The target is the RusA family crossover junction endodeoxyribonuclease from the Bacillus cereus group.

Target sequence: MVRHFVVPGRAQAKQRPRLYRGVAYTPQATKDYEAKMRNEYVEAYENEDPLQGDLTVTVRVYFNKKNHGDLDNYVKTLDGLNKVAWVDDKQIKEIHAFLVIDKTVEERMEITISPLQ

Starting antibody, heavy-chain then light-chain: VH: EVQLQESGPSLVKPSQTLSLTCSVTGDSVTSERRSWIRKFPGNKLEYMGYISKSGKTSYHPSLKSRISITRDTSKNQYYLQLNSVTTEDTATYYCASHRITVWGAGTTVTVSS VL: DIVLTQSPATLSVTPGDSVSLSCRASQSVYIGLHWYQQKSHESPRLLIKYANVLESGIPSRFSGSGSGTDFTLSINSVETEDFGMYFCQQNHDRLYTFGGGTKLEIK

Structure prediction before any mutation:
């Protein structure tokens, strides 16, 4: 019931919707990163049903420089897994999130999804 | 480190079944998706299909009636069967896994009388 | 199937030239587009994943750009070891497809 996967490359902070001529839209960088996250999850857990029940999610975001954004904006990219990894975002009862800064690491996001204890 | 090695015949007659084996070392055959890919003369690559971690299969629509991908966890191997081959199935066959970043060395199969 | 169209089919260059290879998708693959190199008598090797993420161990003269339907692989100052076939591949759809390839050859 535990699922773990890695999103390679520098994480993209979730951008807030922008307005163009009074119409809200999601910036392309946000759409692209969420699509990458879904692709990596599907690669690892294809043909598996979305997780049922209450969940805990652990997120580790790795940077090799101190020029990162705010951690909570990286956590918001988990919205891309709604209706893919789980049925509804309401299932997420706990989130444990960490920034890791280390010159020697490959930049990535690691995600672990577990049943709520 | 994960390694993949194809084995099987290098020559198959038309109308026969092509059977190939992929031996997996350094990982369990069930730990991730396992794929078959072929490269035709002229350098065209075709993703043939896969067997998932849970044992479910998915096949390229053009091959759906002729292809079977199976595995044997006790031997840590997975297999390709392609029925009713023609000369158009002449290709180099690769097993691949790990988001198709790990490839076997490839095995060339010629379909000829 | 998502069709990937690569151009040019052949690109003849002198070592030291900078080049760009094109891949166009028949529908949006977002950034689910990857680049492989295949030299003679070798298996394909991943160069770039997710349009622009360089695979570990690949020289920095390789780079990728694009999103949606139009993608580019760039090689800054081609070296003699770079000659061979280059393929794009998409994983937006679970049944992956490859482009027809671009042959990079010495002029």

Every structure and every verdict on binding below comes from computation, not from a laboratory measurement. Numbering runs sequentially along each chain shown.

## Mutant 1: heavy-chain K53L + H98R, light-chain V53L

Problem: The starting design is the current lead. In CDR-H2, heavy-chain K53 only grazes target A44 and Y45. Heavy-chain H98, in CDR-H3, has no lasting contact. Light-chain V53, in CDR-L2, rests against target G9. What happens when all three change?

Solution: Predicted affinity rises, and this mutant becomes the current lead. Light-chain L53 now covers target P8 as well as G9, and heavy-chain R98 lies against target E43, as does heavy-chain R33. Heavy-chain L53 still only grazes A44. A likely reason is leucine's larger nonpolar surface beside proline, though the three edits are not separated.

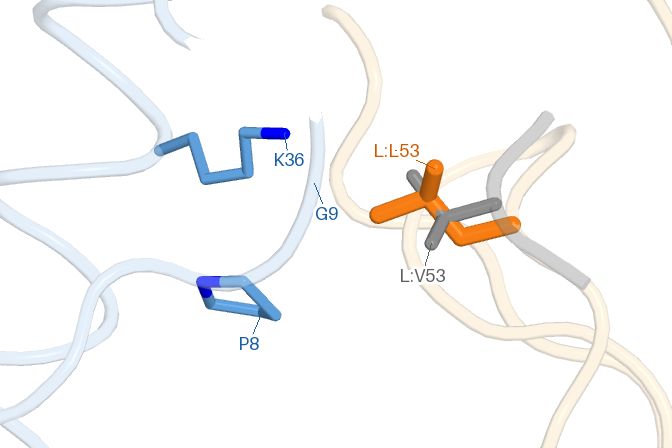
Light-chain V53L beside target P8, G9 and K36, with the old side chain in gray, the new one in orange and the target's residues in blue. Only one of the repeated predictions is pictured each time, with dashes for its possible hydrogen bonds; the text goes by what most predictions agree on, which may be fewer bonds.

## Mutant 2: light-chain Y50G + R94I

Problem: Light-chain Y50, in CDR-L2, contacts target P8, K36, N39 and E40, with H-bonds to N39 and E40. Light-chain R94, in CDR-L3, forms a salt bridge with target E46. Can glycine and isoleucine stand in?

Solution: Computed binding goes down by a large margin, so the lead stays. The model gives no trustworthy placement, and new contacts cannot be read. Glycine has no side chain to replace the tyrosine, and isoleucine has no charge to pair with E46; either loss, or both, may be to blame.

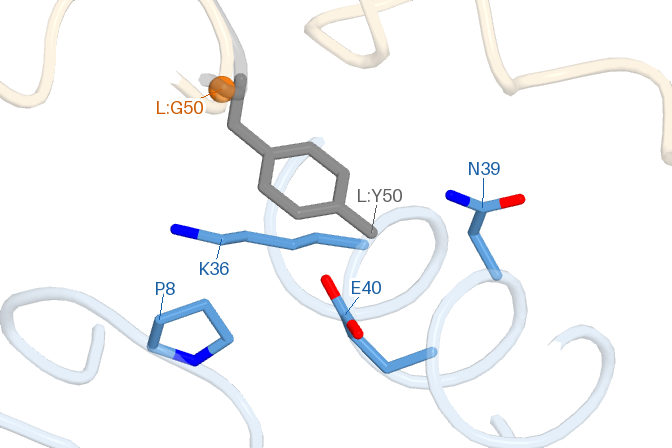
Light-chain Y50G, shown with target P8, K36, N39 and E40.

## Mutant 3: light-chain Y30F + I31N + Y50Q

Problem: Two of these residues sit in CDR-L1: light-chain Y30 touches target A35, and I31 touches D32 and K36. The third is light-chain Y50, with its contacts to P8, K36, N39 and E40. Glutamine can still form H-bonds. Is that enough?

Solution: This mutant is far inferior by the score, and the lead is kept. Its pose is too uncertain to show what the new side chains do. Perhaps glutamine's polarity does not make up for the lost aromatic ring, but the two CDR-L1 edits could also contribute.

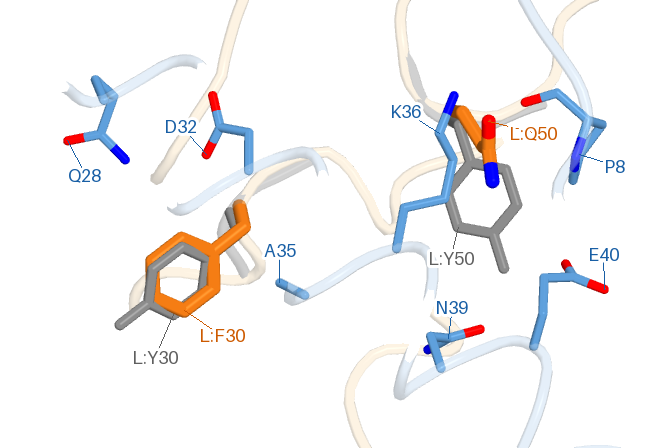
Light-chain Y50Q and Y30F, laid onto the earlier design's pose, with target P8, Q28, D32, A35, K36, N39 and E40.

## Mutant 4: heavy-chain S54Y, light-chain Y30L + Y96D

Problem: Heavy-chain S54, in CDR-H2, H-bonds to target E48. Light-chain Y30 rests on target A35, and light-chain Y96, in CDR-L3, H-bonds to target E43. What do a bulkier ring, a leucine and an acid do here?

Solution: The mutant is expected to hurt binding, and it is set aside. Heavy-chain Y54 covers target Y45 and E48, and light-chain L30 keeps A35, but light-chain D96 has no lasting contact. Heavy-chain K56 also loses its H-bond to the backbone of N47. Repulsion between D96 and the acidic E43 is one plausible cause.

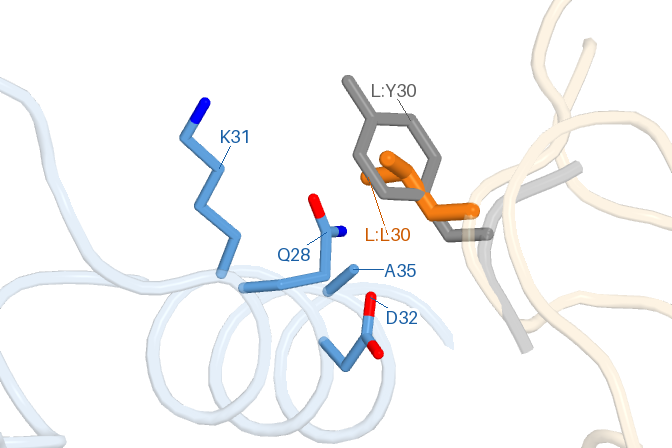
Light-chain Y30L near target Q28, K31, D32 and A35.

## Mutant 5: heavy-chain S54T, light-chain Y50G

Problem: Threonine keeps the hydroxyl group of heavy-chain S54, which H-bonds to target E48. Light-chain Y50, still touching P8, K36, N39 and E40, becomes glycine again, this time with R94 intact. Does the new pairing fare any differently?

Solution: Predicted affinity falls steeply, and the lead does not change. Once more the interface is not modelled with confidence. The loss of the whole tyrosine side chain is the simplest suspect, although S54T is not cleared.

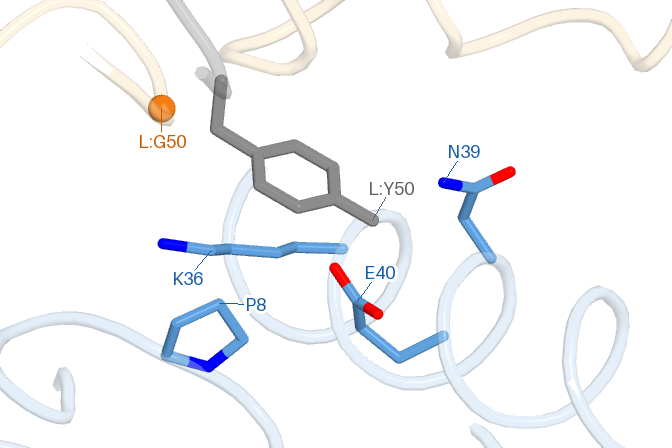
Light-chain Y50G against target P8, K36, N39 and E40.

## Mutant 6: heavy-chain Y50W + R99S, light-chain Y50D

Problem: Heavy-chain Y50, in CDR-H2, H-bonds to target E46 and N47. Heavy-chain R99, in CDR-H3, forms a salt bridge with target E40. Light-chain Y50 H-bonds to that same E40 and to N39. How does the interface take a tryptophan, a serine and an aspartate?

Solution: Badly, by computation: the score drops a long way and the lead remains. No reliable pose emerges. Aspartate would place a negative charge near acidic E40 just as the arginine's positive charge is removed, which may explain part of the fall.

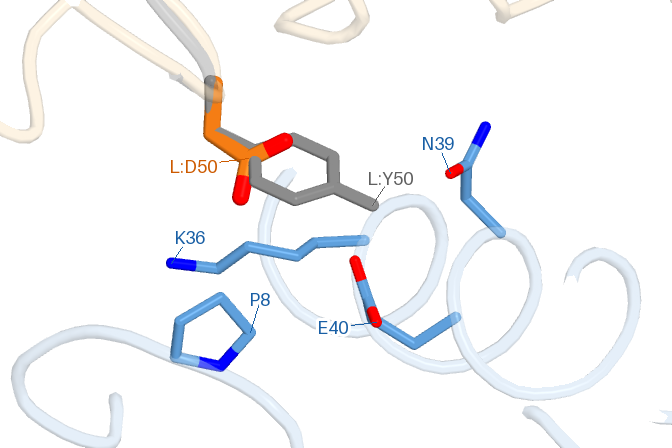
Light-chain Y50D, laid onto the earlier design's pose, with target P8, K36, N39 and E40.

## Mutant 7: heavy-chain R33L + T57D

Problem: Heavy-chain R33, in CDR-H1, forms salt bridges with target E43 and E46 and H-bonds to the backbone of V42 and E43. Heavy-chain T57, in CDR-H2, only grazes target N47. Can the design give up that arginine?

Solution: It can, according to the model: computed binding goes up, and this mutant is the new lead. Heavy-chain L33 rests on target A44 and E46, while D57 still grazes N47. Heavy-chain S52 and the backbone of L53 gain H-bonds to E48. Perhaps a nonpolar side chain suits the ground beside A44, but T57D shares the result.

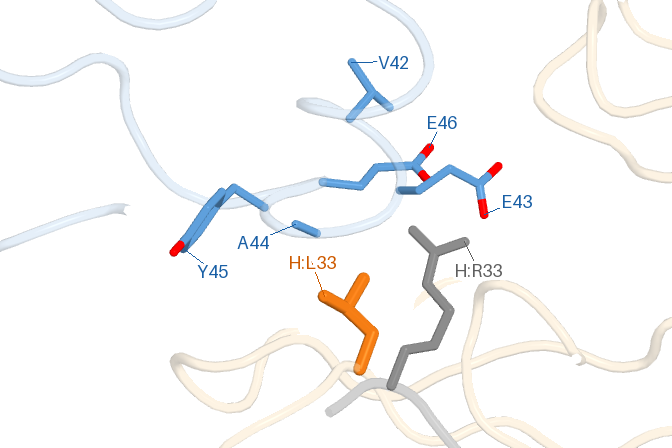
Heavy-chain R33L with target V42, E43, A44, Y45 and E46.

## Mutant 8: heavy-chain S52N, light-chain G32L + N91S

Problem: Heavy-chain S52, in CDR-H2, H-bonds to target E48. Light-chain G32, in CDR-L1, has no lasting contact, and light-chain N91, in CDR-L3, H-bonds to target N39 and E43. Which way does the trio push?

Solution: Upward. The mutant is superior by the score and is carried forward. Heavy-chain N52 keeps E48 and adds H-bonds to the backbone of E46 and N47. Light-chain L32 reaches N39, and S91 keeps only its N39 bond. Asparagine's larger polar group probably helps, though the edits arrive together.

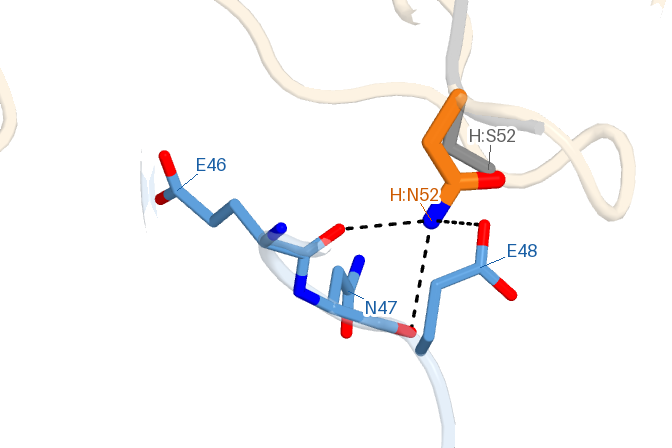
Heavy-chain S52N with target E46, N47 and E48.

## Mutant 9: heavy-chain D57T + R99G, light-chain H92N

Problem: Heavy-chain D57 grazes target N47. Heavy-chain R99 now bridges to target E46 and lies against E43. Light-chain H92, in CDR-L3, touches nothing steadily. Is the arginine's salt bridge essential?

Solution: Predicted affinity barely moves, so the current lead stays. Heavy-chain G99 and T57 merely graze E43 and N47, and light-chain N92 makes no lasting contact. The salt bridge may cost about as much to form as it returns, unless another edit offsets its loss.

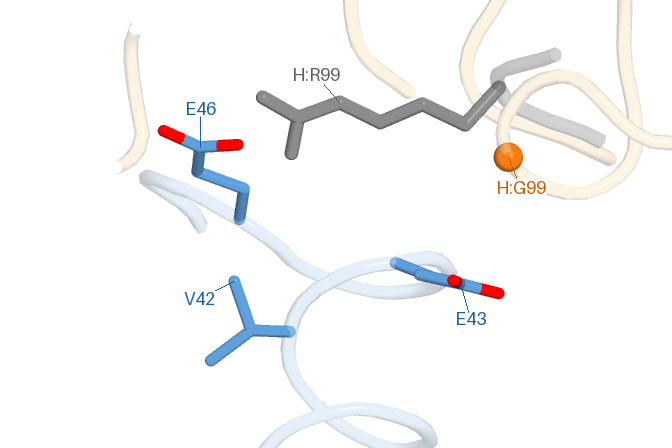
Heavy-chain R99G near target V42, E43 and E46.

## Mutant 10: heavy-chain T101R, light-chain H92N

Problem: Neither heavy-chain T101, in CDR-H3, nor light-chain H92 has a lasting target contact. The target is acidic here. Does a new positive charge pay?

Solution: The score is essentially level, and the lead is retained. Heavy-chain R101 does form salt bridges with target E40 and E43, but light-chain K49, a framework residue, loses its own bridge to E40. One positive charge may simply be replacing another. Light-chain N92 stays out of contact.

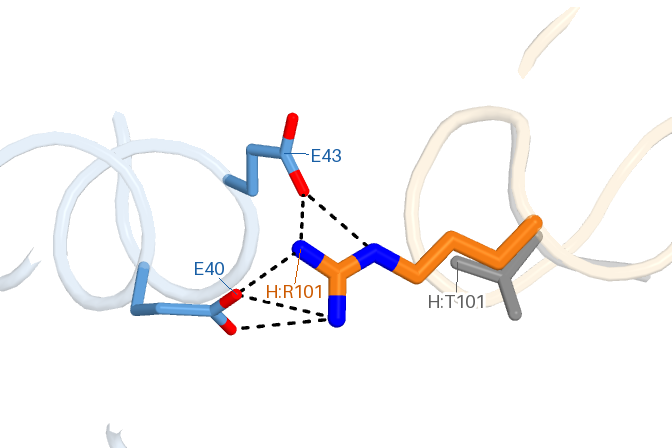
Heavy-chain T101R beside target E40 and E43.

## Mutant 11: heavy-chain D57T + R98H, light-chain L32G

Problem: Heavy-chain D57 grazes target N47, and heavy-chain R98 currently has no lasting contact. Light-chain L32 rests on target N39. What follows if L32 returns to glycine alongside the other two edits?

Solution: This combination is expected to hurt, and it is not kept. Light-chain G32 and heavy-chain T57 have no lasting contact, and heavy-chain H98 only grazes E43. The lost leucine surface over N39 is a reasonable explanation, but not an isolated one.

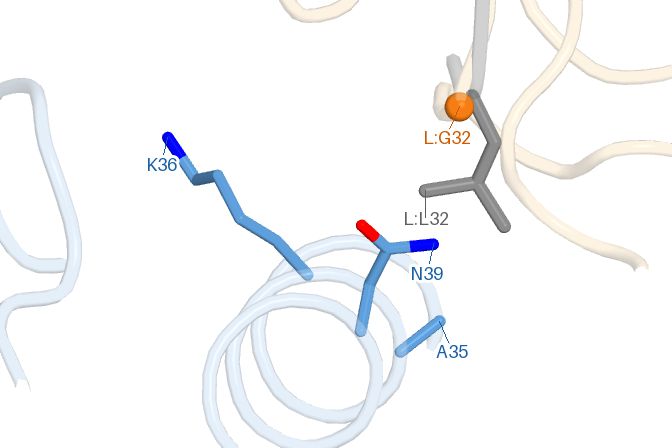
Light-chain L32G with target A35, K36 and N39.

## Mutant 12: heavy-chain Y50L, light-chain Y50H + S91E

Problem: Heavy-chain Y50 H-bonds to target E46. Light-chain Y50 holds P8, K36, N39 and E40, and light-chain S91 H-bonds to N39. Histidine is also aromatic and polar. Will it serve?

Solution: Computed binding goes down heavily, leaving the lead in place. Light-chain H50 keeps K36 and E40 but loses P8 and N39. Heavy-chain L50 touches E46 without an H-bond. Light-chain E91 still bonds to N39, yet sits close to E43, where like charges should repel.

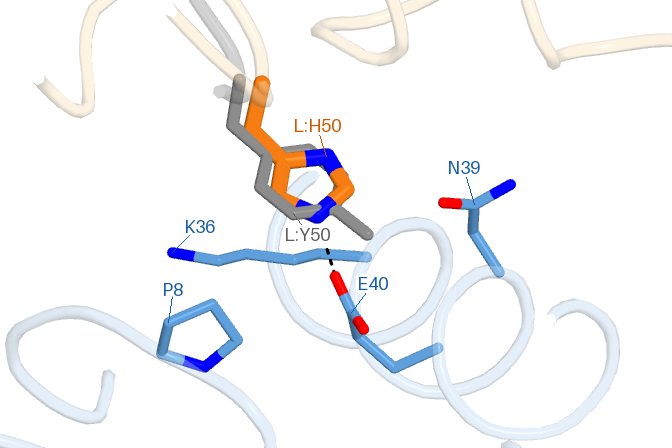
Light-chain Y50H against target P8, K36, N39 and E40.

## Mutant 13: heavy-chain R99G, light-chain Y30E

Problem: Heavy-chain R99 bridges to target E46 and lies against E43. Light-chain Y30 only grazes target Q28 and D32. What does the glycine do when paired with this glutamate?

Solution: Predicted affinity rises, and the mutant becomes the current lead. Heavy-chain G99 and light-chain E30 only graze E43 and A35. Heavy-chain L33 regains E46, and heavy-chain Y50 gains N47. These modest shifts do not fully explain the gain, and neither edit can claim it alone.

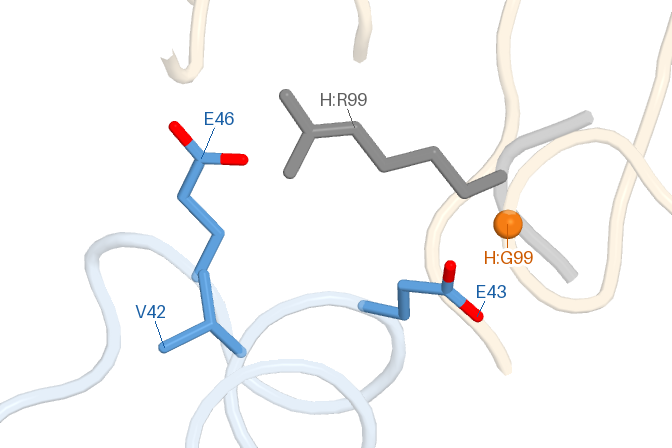
Heavy-chain R99G with target V42, E43 and E46.

## Mutant 14: heavy-chain N52Q + G99Y

Problem: Heavy-chain N52 H-bonds to target E48 and to the backbone of E46 and N47. Heavy-chain G99 grazes E43. Glutamine is asparagine with a longer side chain, and tyrosine brings a ring. Better or worse?

Solution: Far inferior by the score, so the lead holds. Heavy-chain Q52 keeps only N47. Heavy-chain Y99 gains contact with N39 and E43, while L33 and Y50 lose packing against E46. The longer amide probably fits this spot less well, though Y99 may share the blame.

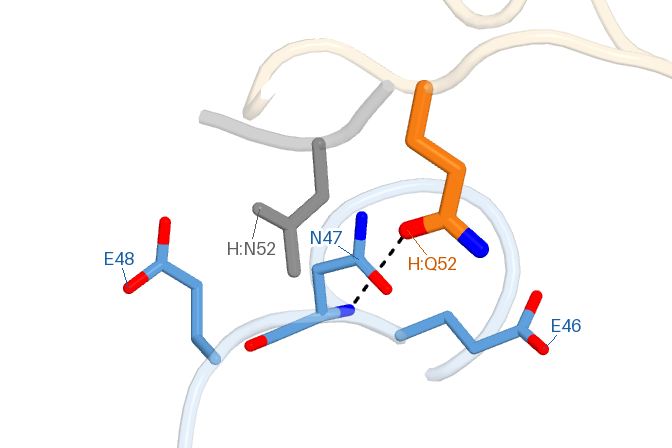
Heavy-chain N52Q with target E46, N47 and E48.

## Mutant 15: light-chain I31V + Y96R

Problem: Light-chain I31 rests on target D32, and light-chain Y96 grazes target E43. Does a slightly smaller nonpolar residue, joined by a new arginine, shift the balance?

Solution: Hardly at all; the prediction is a near tie and the lead stays. Light-chain V31 touches D32 and K36, and R96 forms salt bridges with E43 and E46. Light-chain K49 loses its bridge to E43, so the charge gain may be largely offset.

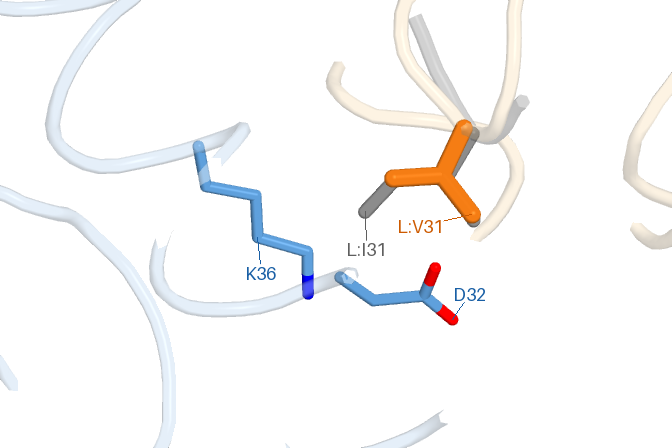
Light-chain I31V beside target D32 and K36.

## Mutant 16: light-chain Y50P + Y96F

Problem: Light-chain Y50 still contacts P8, K36, N39 and E40, and light-chain Y96 grazes E43. What if proline replaces the first and phenylalanine the second?

Solution: Predicted affinity falls, and the edits are dropped. Light-chain P50 touches only K36, while F96 grazes E43 just as Y96 did. Proline offers neither an aromatic ring nor a hydroxyl, which is the likelier source of the loss.

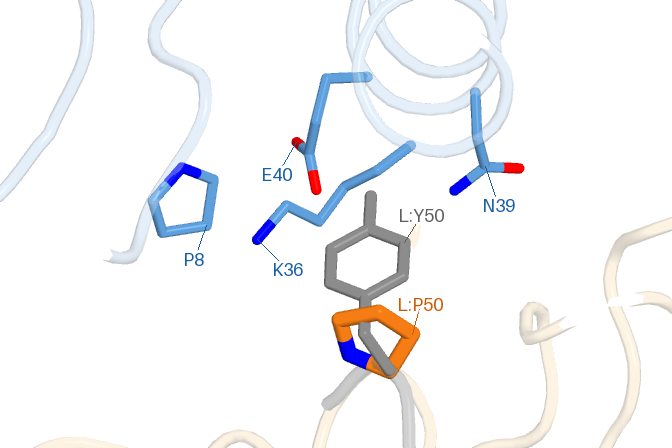
Light-chain Y50P with target P8, K36, N39 and E40.

## The overall best

Mutant 13 remains the overall best, with a computed score far superior to that of the starting design.

Final antibody, heavy-chain then light-chain: VH: EVQLQESGPSLVKPSQTLSLTCSVTGDSVTSELRSWIRKFPGNKLEYMGYINLSGKDSYHPSLKSRISITRDTSKNQYYLQLNSVTTEDTATYYCASRGITVWGAGTTVTVSS VL: DIVLTQSPATLSVTPGDSVSLSCRASQSVEILLHWYQQKSHESPRLLIKYANLLESGIPSRFSGSGSGTDFTLSINSVETEDFGMYFCQQSHDRLYTFGGGTKLEIK

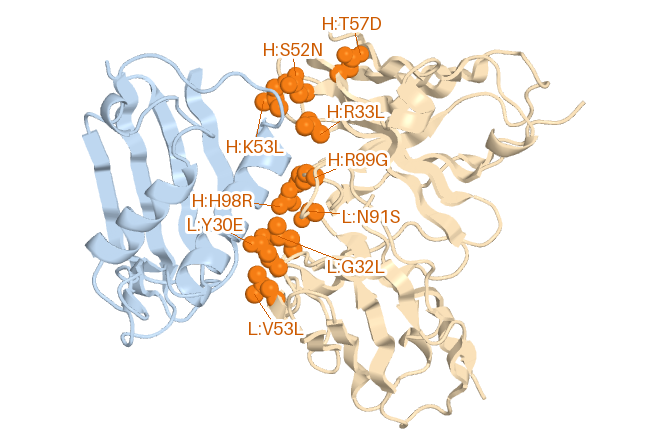
The whole final complex, with the target in pale blue, the binder in pale orange, and side chains that differ from the start as orange spheres.

## What this target wants from a binder

The predictions favor keeping tyrosine at light-chain 50, where it meets P8, K36, N39 and E40. Glycine, glutamine, aspartate, histidine and proline all appear in mutants that fall, though always beside other edits.

At heavy-chain 52, a short amide suits E48 and the backbone of E46 and N47; the longer glutamine appears only in a mutant that falls sharply. Serine at heavy-chain 54 H-bonds to E48, and neither mutant that replaces it succeeds. Leucine is favored at heavy-chain 33 and at light-chain 32 and 53, where it meets E46, N39, and P8 with G9, respectively.

The target's surface is acidic, so positive charge has a place: light-chain K49 bridges E40 and E43, and R94 bridges E46. More is not automatically better, since new arginines at heavy-chain 101 and light-chain 96 leave the score level, and heavy-chain R99 proves dispensable.

Acids near E40 and E43 are best avoided: light-chain Y50D, Y96D and S91E all sit in mutants that fall. At the edge the rule loosens, as heavy-chain D57 and light-chain E30 only graze the target and belong to the best design.